An antibody Fv against the RNA-binding protein Hfq

The target was Hfq from Polycladospora coralii: MAKKQLNIQEAFLSELKNKSIPCTMFLTNGFQYKGKVIGFDTYSVMLEADGKQQVVFKHVISTIVPSKKIDTRQYTG

The starting design was an antibody Fv, each chain numbered sequentially: VH: EVQLQQSGAELVKPGASVKLSCTASGFTDTYQAMHWVKQRPEQGLEWIGRINLVNGKTRYDPKFQGKATITADTSSNSAYLQVSSLTSEDTAVYYCARGSLFSNSMDYWGQGTSVTVSS VL: DIQMTQTTSSLSASLGDRVTISCRASQDIDDFLNWYQQKPDGTVKLLIYYADSLQSGVPSRFSGSGSGTDYSLTISNLEQEDVATYFCQQGRYLPLTFGGGTKLEIK

Predicted structure:
Amino acid sequence: MAKKQLNIQEAFLSELKNKSIPCTMFLTNGFQYKGKVIGFDTYSVMLEADGKQQVVFKHVISTIVPSKKIDTRQYTG
Amino acid sequence: EVQLQQSGAELVKPGASVKLSCTASGFTDTYQAMHWVKQRPEQGLEWIGRINLVNGKTRYDPKFQGKATITADTSSNSAYLQVSSLTSEDTAVYYCARGSLFSNSMDYWGQGTSVTVSS
Amino acid sequence: DIQMTQTTSSLSASLGDRVTISCRASQDIDDFLNWYQQKPDGTVKLLIYYADSLQSGVPSRFSGSGSGTDYSLTISNLEQEDVATYFCQQGRYLPLTFGGGTKLEIK
Repeated sequence: MAKKQLNIQEAFLSELKNKSIPCTMFLTNGFQYKGKVIGFDTYSVMLEADGKQQVVFKHVISTIVPSKKIDTRQYTG
Repeated sequence: EVQLQQSGAELVKPGASVKLSCTASGFTDTYQAMHWVKQRPEQGLEWIGRINLVNGKTRYDPKFQGKATITADTSSNSAYLQVSSLTSEDTAVYYCARGSLFSNSMDYWGQGTSVTVSS
Repeated sequence: DIQMTQTTSSLSASLGDRVTISCRASQDIDDFLNWYQQKPDGTVKLLIYYADSLQSGVPSRFSGSGSGTDYSLTISNLEQEDVATYFCQQGRYLPLTFGGGTKLEIK
């Protein structure tokens, strides 16, 4: 029996997706997208904004800032 | 379909212990907390504690520290609540609930297990 | 510990009414406020999370509002199936704590 390995990135994206939390995604090139996470996989995050869908590759994402406070300190505890 | 199925009603004597179970099915989710909540007759809801289902760590309301023990078995998709040194104050319905550690919401609830402590 | 207060323990209303249930926290909980419905048969469901976000599958006549220490649950166009006890719960600080509940009846 193997324990599921803790992955804070996956858990954070899942919270944004499952709870439909609006967020701002900052890209490494200075662009930002405001929207909701509607999907993701190992390499990509799918964002929906203003009825438009965008696939953003994770390697170009700098920061994701949720519009609601999320207490990540309890995730590992 | 997401379900939390709890074990059946318990009638127990003072001083004994009881172990309640909660089995999850239909979850493809990332919800990592299983909570236990107590409700005495005609009273409100009282949080006992939770277990982090990924790493096994537990957190308890101090009122239940040493009284309640929460465990989990990932191979059977189950969590357990053991309540020791039973008294009449432990007569209650006990709920399990699964939710997010980030919001501490309890998104899905079991049906409840009635525990009656009688002398 | 954060005390959650629902000052109204029982509420009577008519079908079609708009009702508001209040919940107060003893300190700022940063919108980590959840609302639950407990039906008479004991069934419990999450209605609202993050103070104002509607859980999937919950009718849109339910809404949440508030911030800081003061929060409200509003049920518009009251239906018979809304007969239940409603609990608020703060998720900001451990131990997690619930309000005392507000029992809603249809007259």

All structures and binding effects here were computed, not measured, and may be mistaken.

At the start, heavy CDR-H3 lay against a helical face of Hfq. Heavy Phe102 packed among target Ala11, Phe12, Glu15, Ile70, Thr72 and Tyr75, while neighbouring polar residues bound target Glu15 and Lys19. CDR-H2 reached the target's C-terminal tail, and the light chain covered its loop from Lys68 to Asp71. Each round applied swaps to the incumbent, the best design so far.

Round 1. Given heavy F102V + light D30E + light F32Y, the model expected diminished binding. It could not place the variant reliably, so the fate of the packing by both phenylalanines, and of light Asp30's salt bridge to target Lys69, was unknown. The starting design stayed.

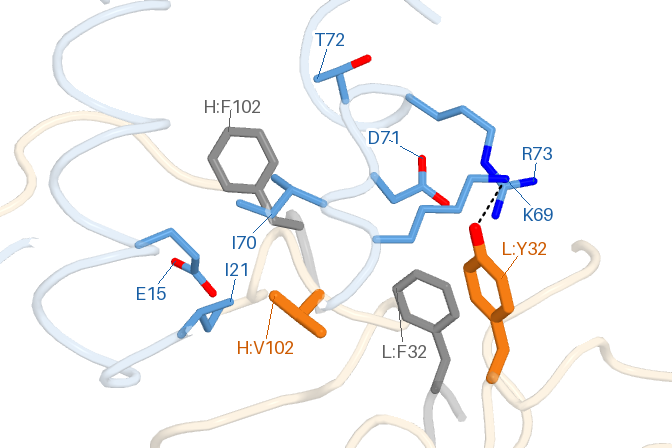
Heavy F102V + light F32Y near target Glu15 and Lys69 to Arg73, with old side chains gray, new ones orange and target residues blue. Each close-up shows one of several predicted models, with close polar atoms joined by dashes; the text follows the consensus of the predictions, so the two can differ.

Round 2. Adding heavy F102V + light F32Y + light Y49F was predicted to tighten binding, and all were kept. Heavy Val102 packed only on target Glu15. Light Phe49, in the framework, still lay against target Lys19 but gave up a hydrogen bond to its backbone. Light Tyr32 gained hydrogen bonds to the backbone of target Lys69 and Asp71, which may have outweighed those losses.

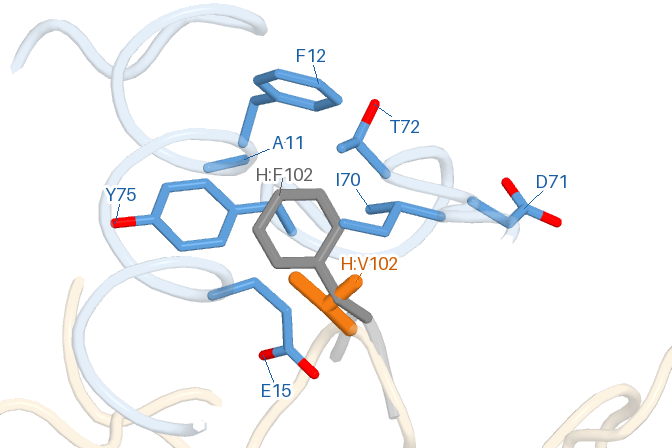
Heavy F102V among target Ala11, Phe12, Glu15, Ile70 and Tyr75.

Round 3. With light D30E + G91S + R92W, predicted binding went up, giving a new incumbent. Light Glu30 preserved the salt bridge to target Lys69, and light Ser91 made no lasting contact. Light Arg92 had paired with target Asp71 but sat near the like-charged Arg73. Trp92 instead packed on target Lys69, Asp71 and Arg73, its backbone hydrogen-bonding to Arg73. A neutral ring plausibly suited this patch of mixed charges better.

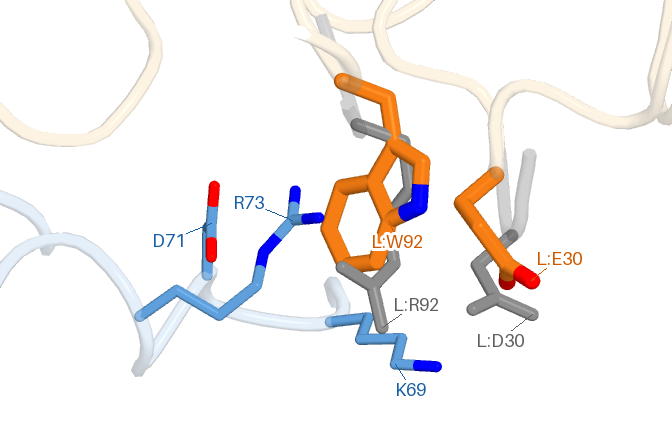
Light R92W + D30E beside target Lys69, Asp71 and Arg73.

Round 4. Carrying heavy G56D + R98H, the binder formed a stronger modelled interaction than the incumbent and replaced it. Neither position had held a steady contact, and afterwards heavy Asp56 only grazed target Lys3. A more negative binder may have suited this lysine-rich surface, but the contacts did not explain the gain.

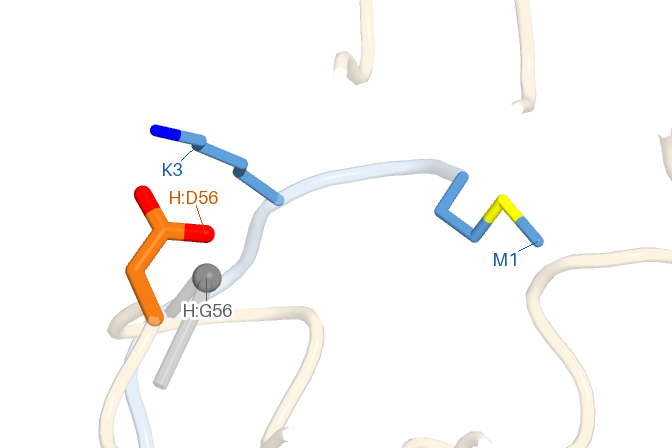
Heavy G56D near target Met1 and Lys3.

Round 5. Given heavy Q32Y + light F49P + light Y50D, the model expected greatly diminished binding, and found no dependable pose. Heavy Gln32 had been out of contact, but light Phe49 had packed on target Lys19, and light Tyr50 had bonded to target Glu15 while covering Lys19, Ile21 and Lys68. Removing both rings probably stripped away useful packing.

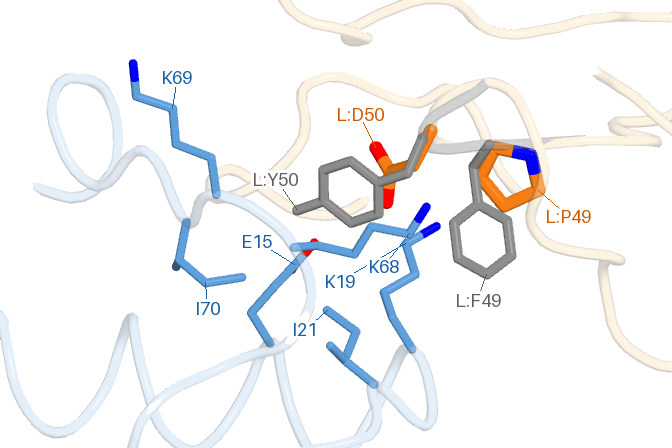
Light Y50D + F49P, laid onto the earlier pose, near target Glu15, Lys19, Ile21 and Lys68.

Round 6. Adding light Y32F + F49Y + W92R was predicted to make binding much weaker. Light Tyr49 recovered its bond to the target Lys19 backbone. However, light Phe32 had no hydroxyl for the backbone of target Lys69 and Asp71, and light Arg92 traded tryptophan's packing for a like charge beside target Arg73. These losses seemed to dominate.

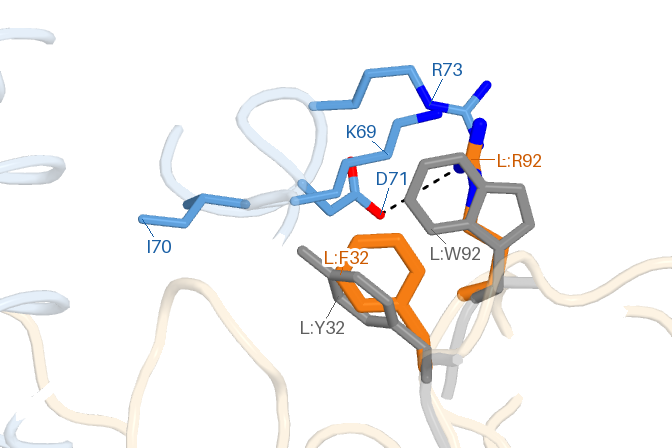
Light Y32F + W92R beside target Lys69, Ile70, Asp71 and Arg73.

Round 7. With heavy S103W + heavy S105I + light Y32H, predicted binding fell sharply, and no trustworthy pose emerged. Heavy Ser103 had brushed target Glu15 and Lys19, heavy Ser105 had hydrogen-bonded to Lys19, and light Tyr32 had held the target's loop backbone. Bulky hydrophobic groups may have fitted poorly beside those charges, though the swaps could not be judged separately.

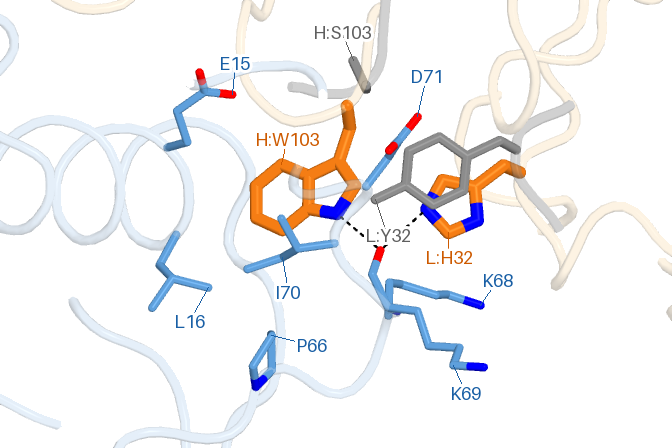
Heavy S103W + light Y32H near target Glu15, Leu16 and Lys68 to Asp71.

Round 8. Carrying light E30D + F49Y + L94P, the binder had a far weaker predicted interaction than the incumbent, and its placement was uncertain. Light Asp30 and Tyr49 had both made contacts in the starting design. Light Leu94 no longer touched the target steadily, but a proline there, next to Pro95, might have distorted CDR-L3.

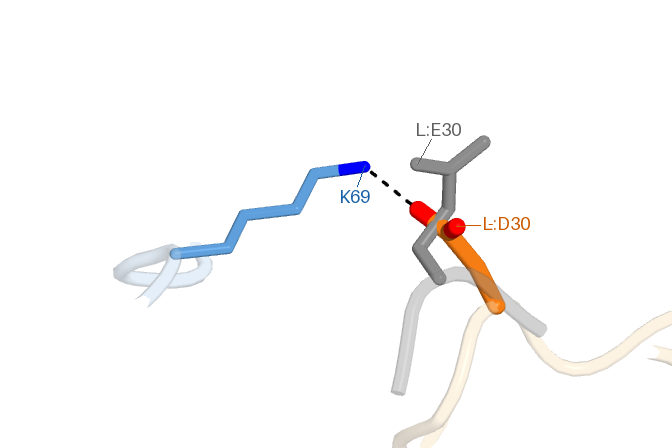
Light E30D beside target Lys69.

Round 9. Given heavy S105D alone, the model expected greatly diminished binding. The serine's hydrogen bond to target Lys19 became a salt bridge, so the contacts gave no reason for the loss. Heavy Asp107 already paired with that lysine, and another carboxylate may have cost more in repulsion and lost hydration than it returned.

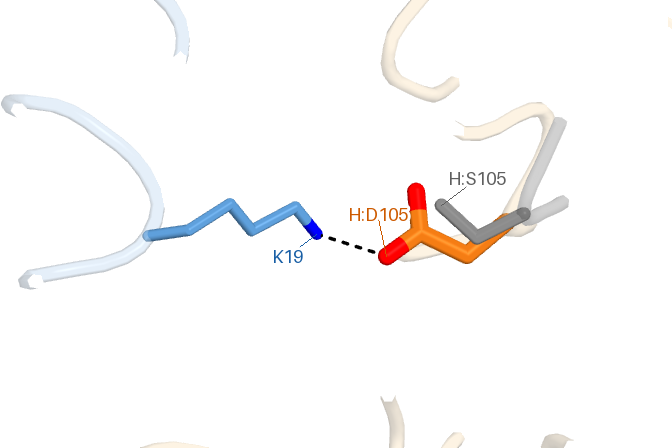
Heavy S105D beside target Lys19.

Round 10. Adding heavy S100K + heavy S103W + light L94M was predicted to weaken binding greatly, leaving no credible pose. Light Leu94 had made no steady contact, whereas heavy Ser100 had hydrogen-bonded to target Glu15, with heavy Ser103 close by. Enlarging both serines may have crowded CDR-H3 against the helix.

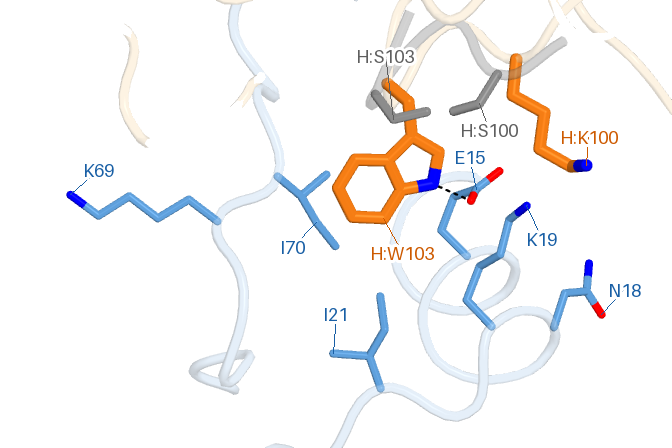
Heavy S103W + S100K near target Glu15, Asn18, Lys19 and Ile21.

Round 11. With heavy N52S, predicted binding went up, and the swap was carried forward. Heavy Asn52 had by then only skimmed target Leu6 and Gln74, and Ser52 made no steady contact. Elsewhere, heavy Thr30 gained a hydrogen bond to target Ser14, and heavy Tyr31 packed on the same residue. The smaller side chain perhaps let CDR-H1 settle against the helix.

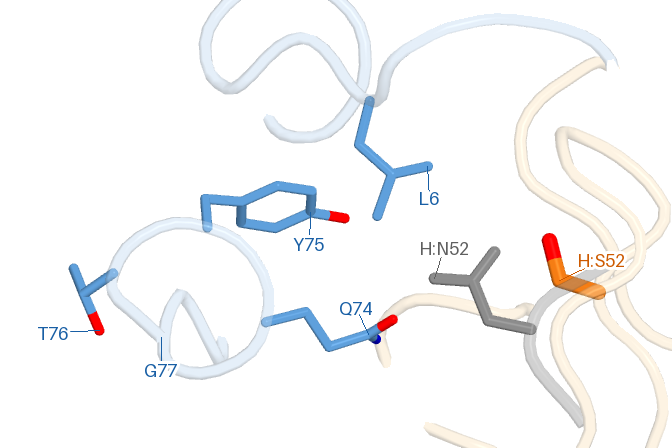
Heavy N52S near target Leu6 and Gln74 to Gly77.

Round 12. Carrying heavy D56N + V102D + S105D, the binder interacted far more weakly than the incumbent in the model, which could not settle on a pose. Heavy Asp56 had only grazed target Met1. Heavy Val102 had packed on target Ala11 and Glu15, where an aspartate would probably be repelled, and S105D had already been unfavorable alone.

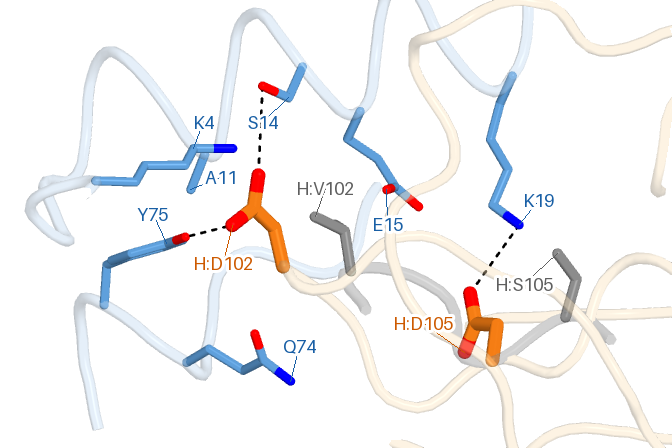
Heavy V102D + S105D near target Ala11, Ser14, Glu15 and Lys19.

Round 13. Given heavy D56G + light Y32F + light W92R, the model expected greatly diminished binding. Heavy Gly56 gave up only a marginal contact. Light Phe32 still packed on target Lys69 and Asp71 but made no bonds to their backbone, and light Arg92 again faced target Arg73. The echo of round 6 pointed to the shared light-chain pair, without separating its members.

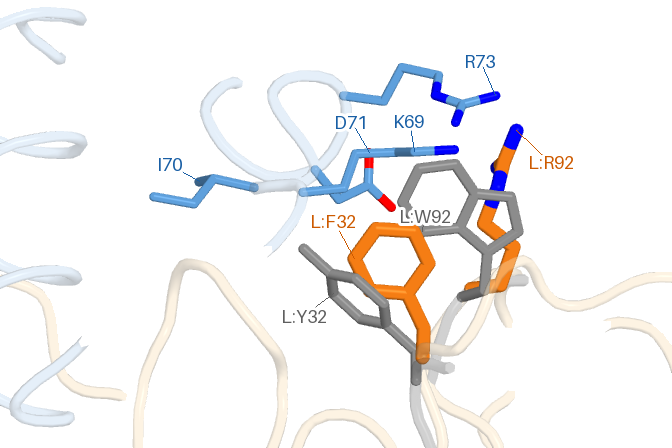
Light W92R + Y32F beside target Lys69, Ile70, Asp71 and Arg73.

Round 14. Adding heavy N55K + light Y32F + light D52E was predicted to make binding much weaker, and the pose shifted. Heavy Asn55 had packed on target Leu6, whereas Lys55 met a like charge in target Lys4. Light Phe32 again lost the backbone bonds, and light Glu52, despite keeping the charge, lost the salt bridge to target Lys68. Any of these could have contributed.

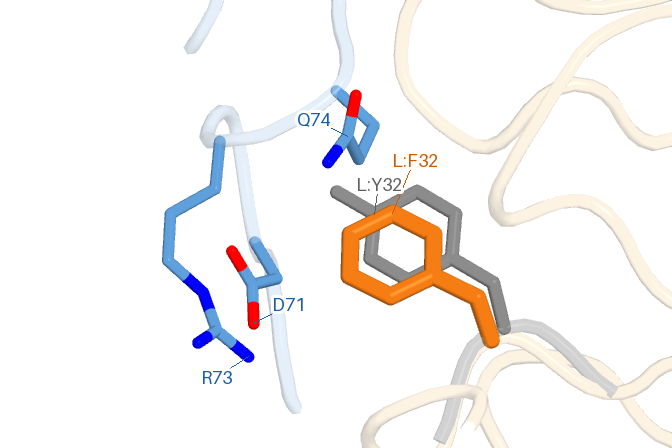
Light Y32F near target Asp71, Arg73 and Gln74, with the old binder laid onto the new pose.

Round 15. With heavy S100K alone, predicted binding dropped steeply, and no reliable pose was found. Lysine might seem a natural partner for target Glu15, to which heavy Ser100 had hydrogen-bonded. It was probably too long for the site, or repelled by nearby target Lys19.

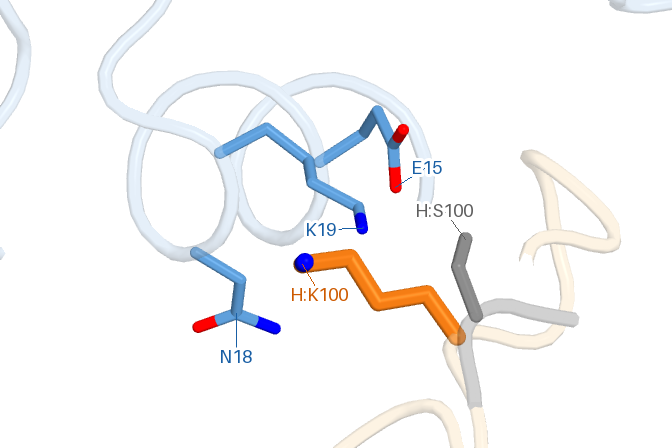
Heavy S100K, laid onto the earlier pose, near target Glu15, Asn18 and Lys19.

The best design was that of round 11, with a confidently modelled interface and far better predicted binding than the start. It carried heavy N52S + G56D + R98H + F102V and light D30E + F32Y + Y49F + G91S + R92W.

Its sequence was: VH: EVQLQQSGAELVKPGASVKLSCTASGFTDTYQAMHWVKQRPEQGLEWIGRISLVNDKTRYDPKFQGKATITADTSSNSAYLQVSSLTSEDTAVYYCAHGSLVSNSMDYWGQGTSVTVSS VL: DIQMTQTTSSLSASLGDRVTISCRASQDIEDYLNWYQQKPDGTVKLLIFYADSLQSGVPSRFSGSGSGTDYSLTISNLEQEDVATYFCQQSWYLPLTFGGGTKLEIK

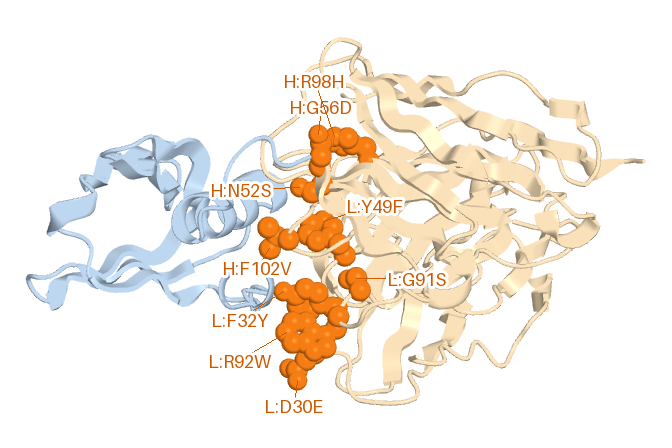
The final complex, with the target pale blue, the binder pale orange and side chains that differ from the start as orange spheres.

Against the target's Glu15 and Lys19, the predictions favored small, neutral hydrogen-bonding side chains: serines at heavy 100, 103 and 105, with heavy Asp107 supplying the salt bridge. Heavy Val102 sufficed beside target Ala11. Heavy Thr30 and Tyr31 held the helix around target Ser14, apparently helped by a small residue at heavy 52.

On the light chain, they favored aromatic rings: Phe49 and Tyr50 over target Lys19, Ile21 and Lys68, Tyr32 bonding to the backbone of target Lys69 and Asp71, and Trp92 against target Arg73. Light Glu30 and Asp52 paired with target Lys69 and Lys68. These preferences rested on contacts and grouped swaps.

The clearest things to avoid, each tested alone, were lysine at heavy 100 and aspartate at heavy 105, although each offered an opposite charge to a target neighbour. Less directly, the predictions disfavored bulk at heavy 103, loss of the light Tyr32 hydroxyl, and positive charges facing target Arg73 or Lys4.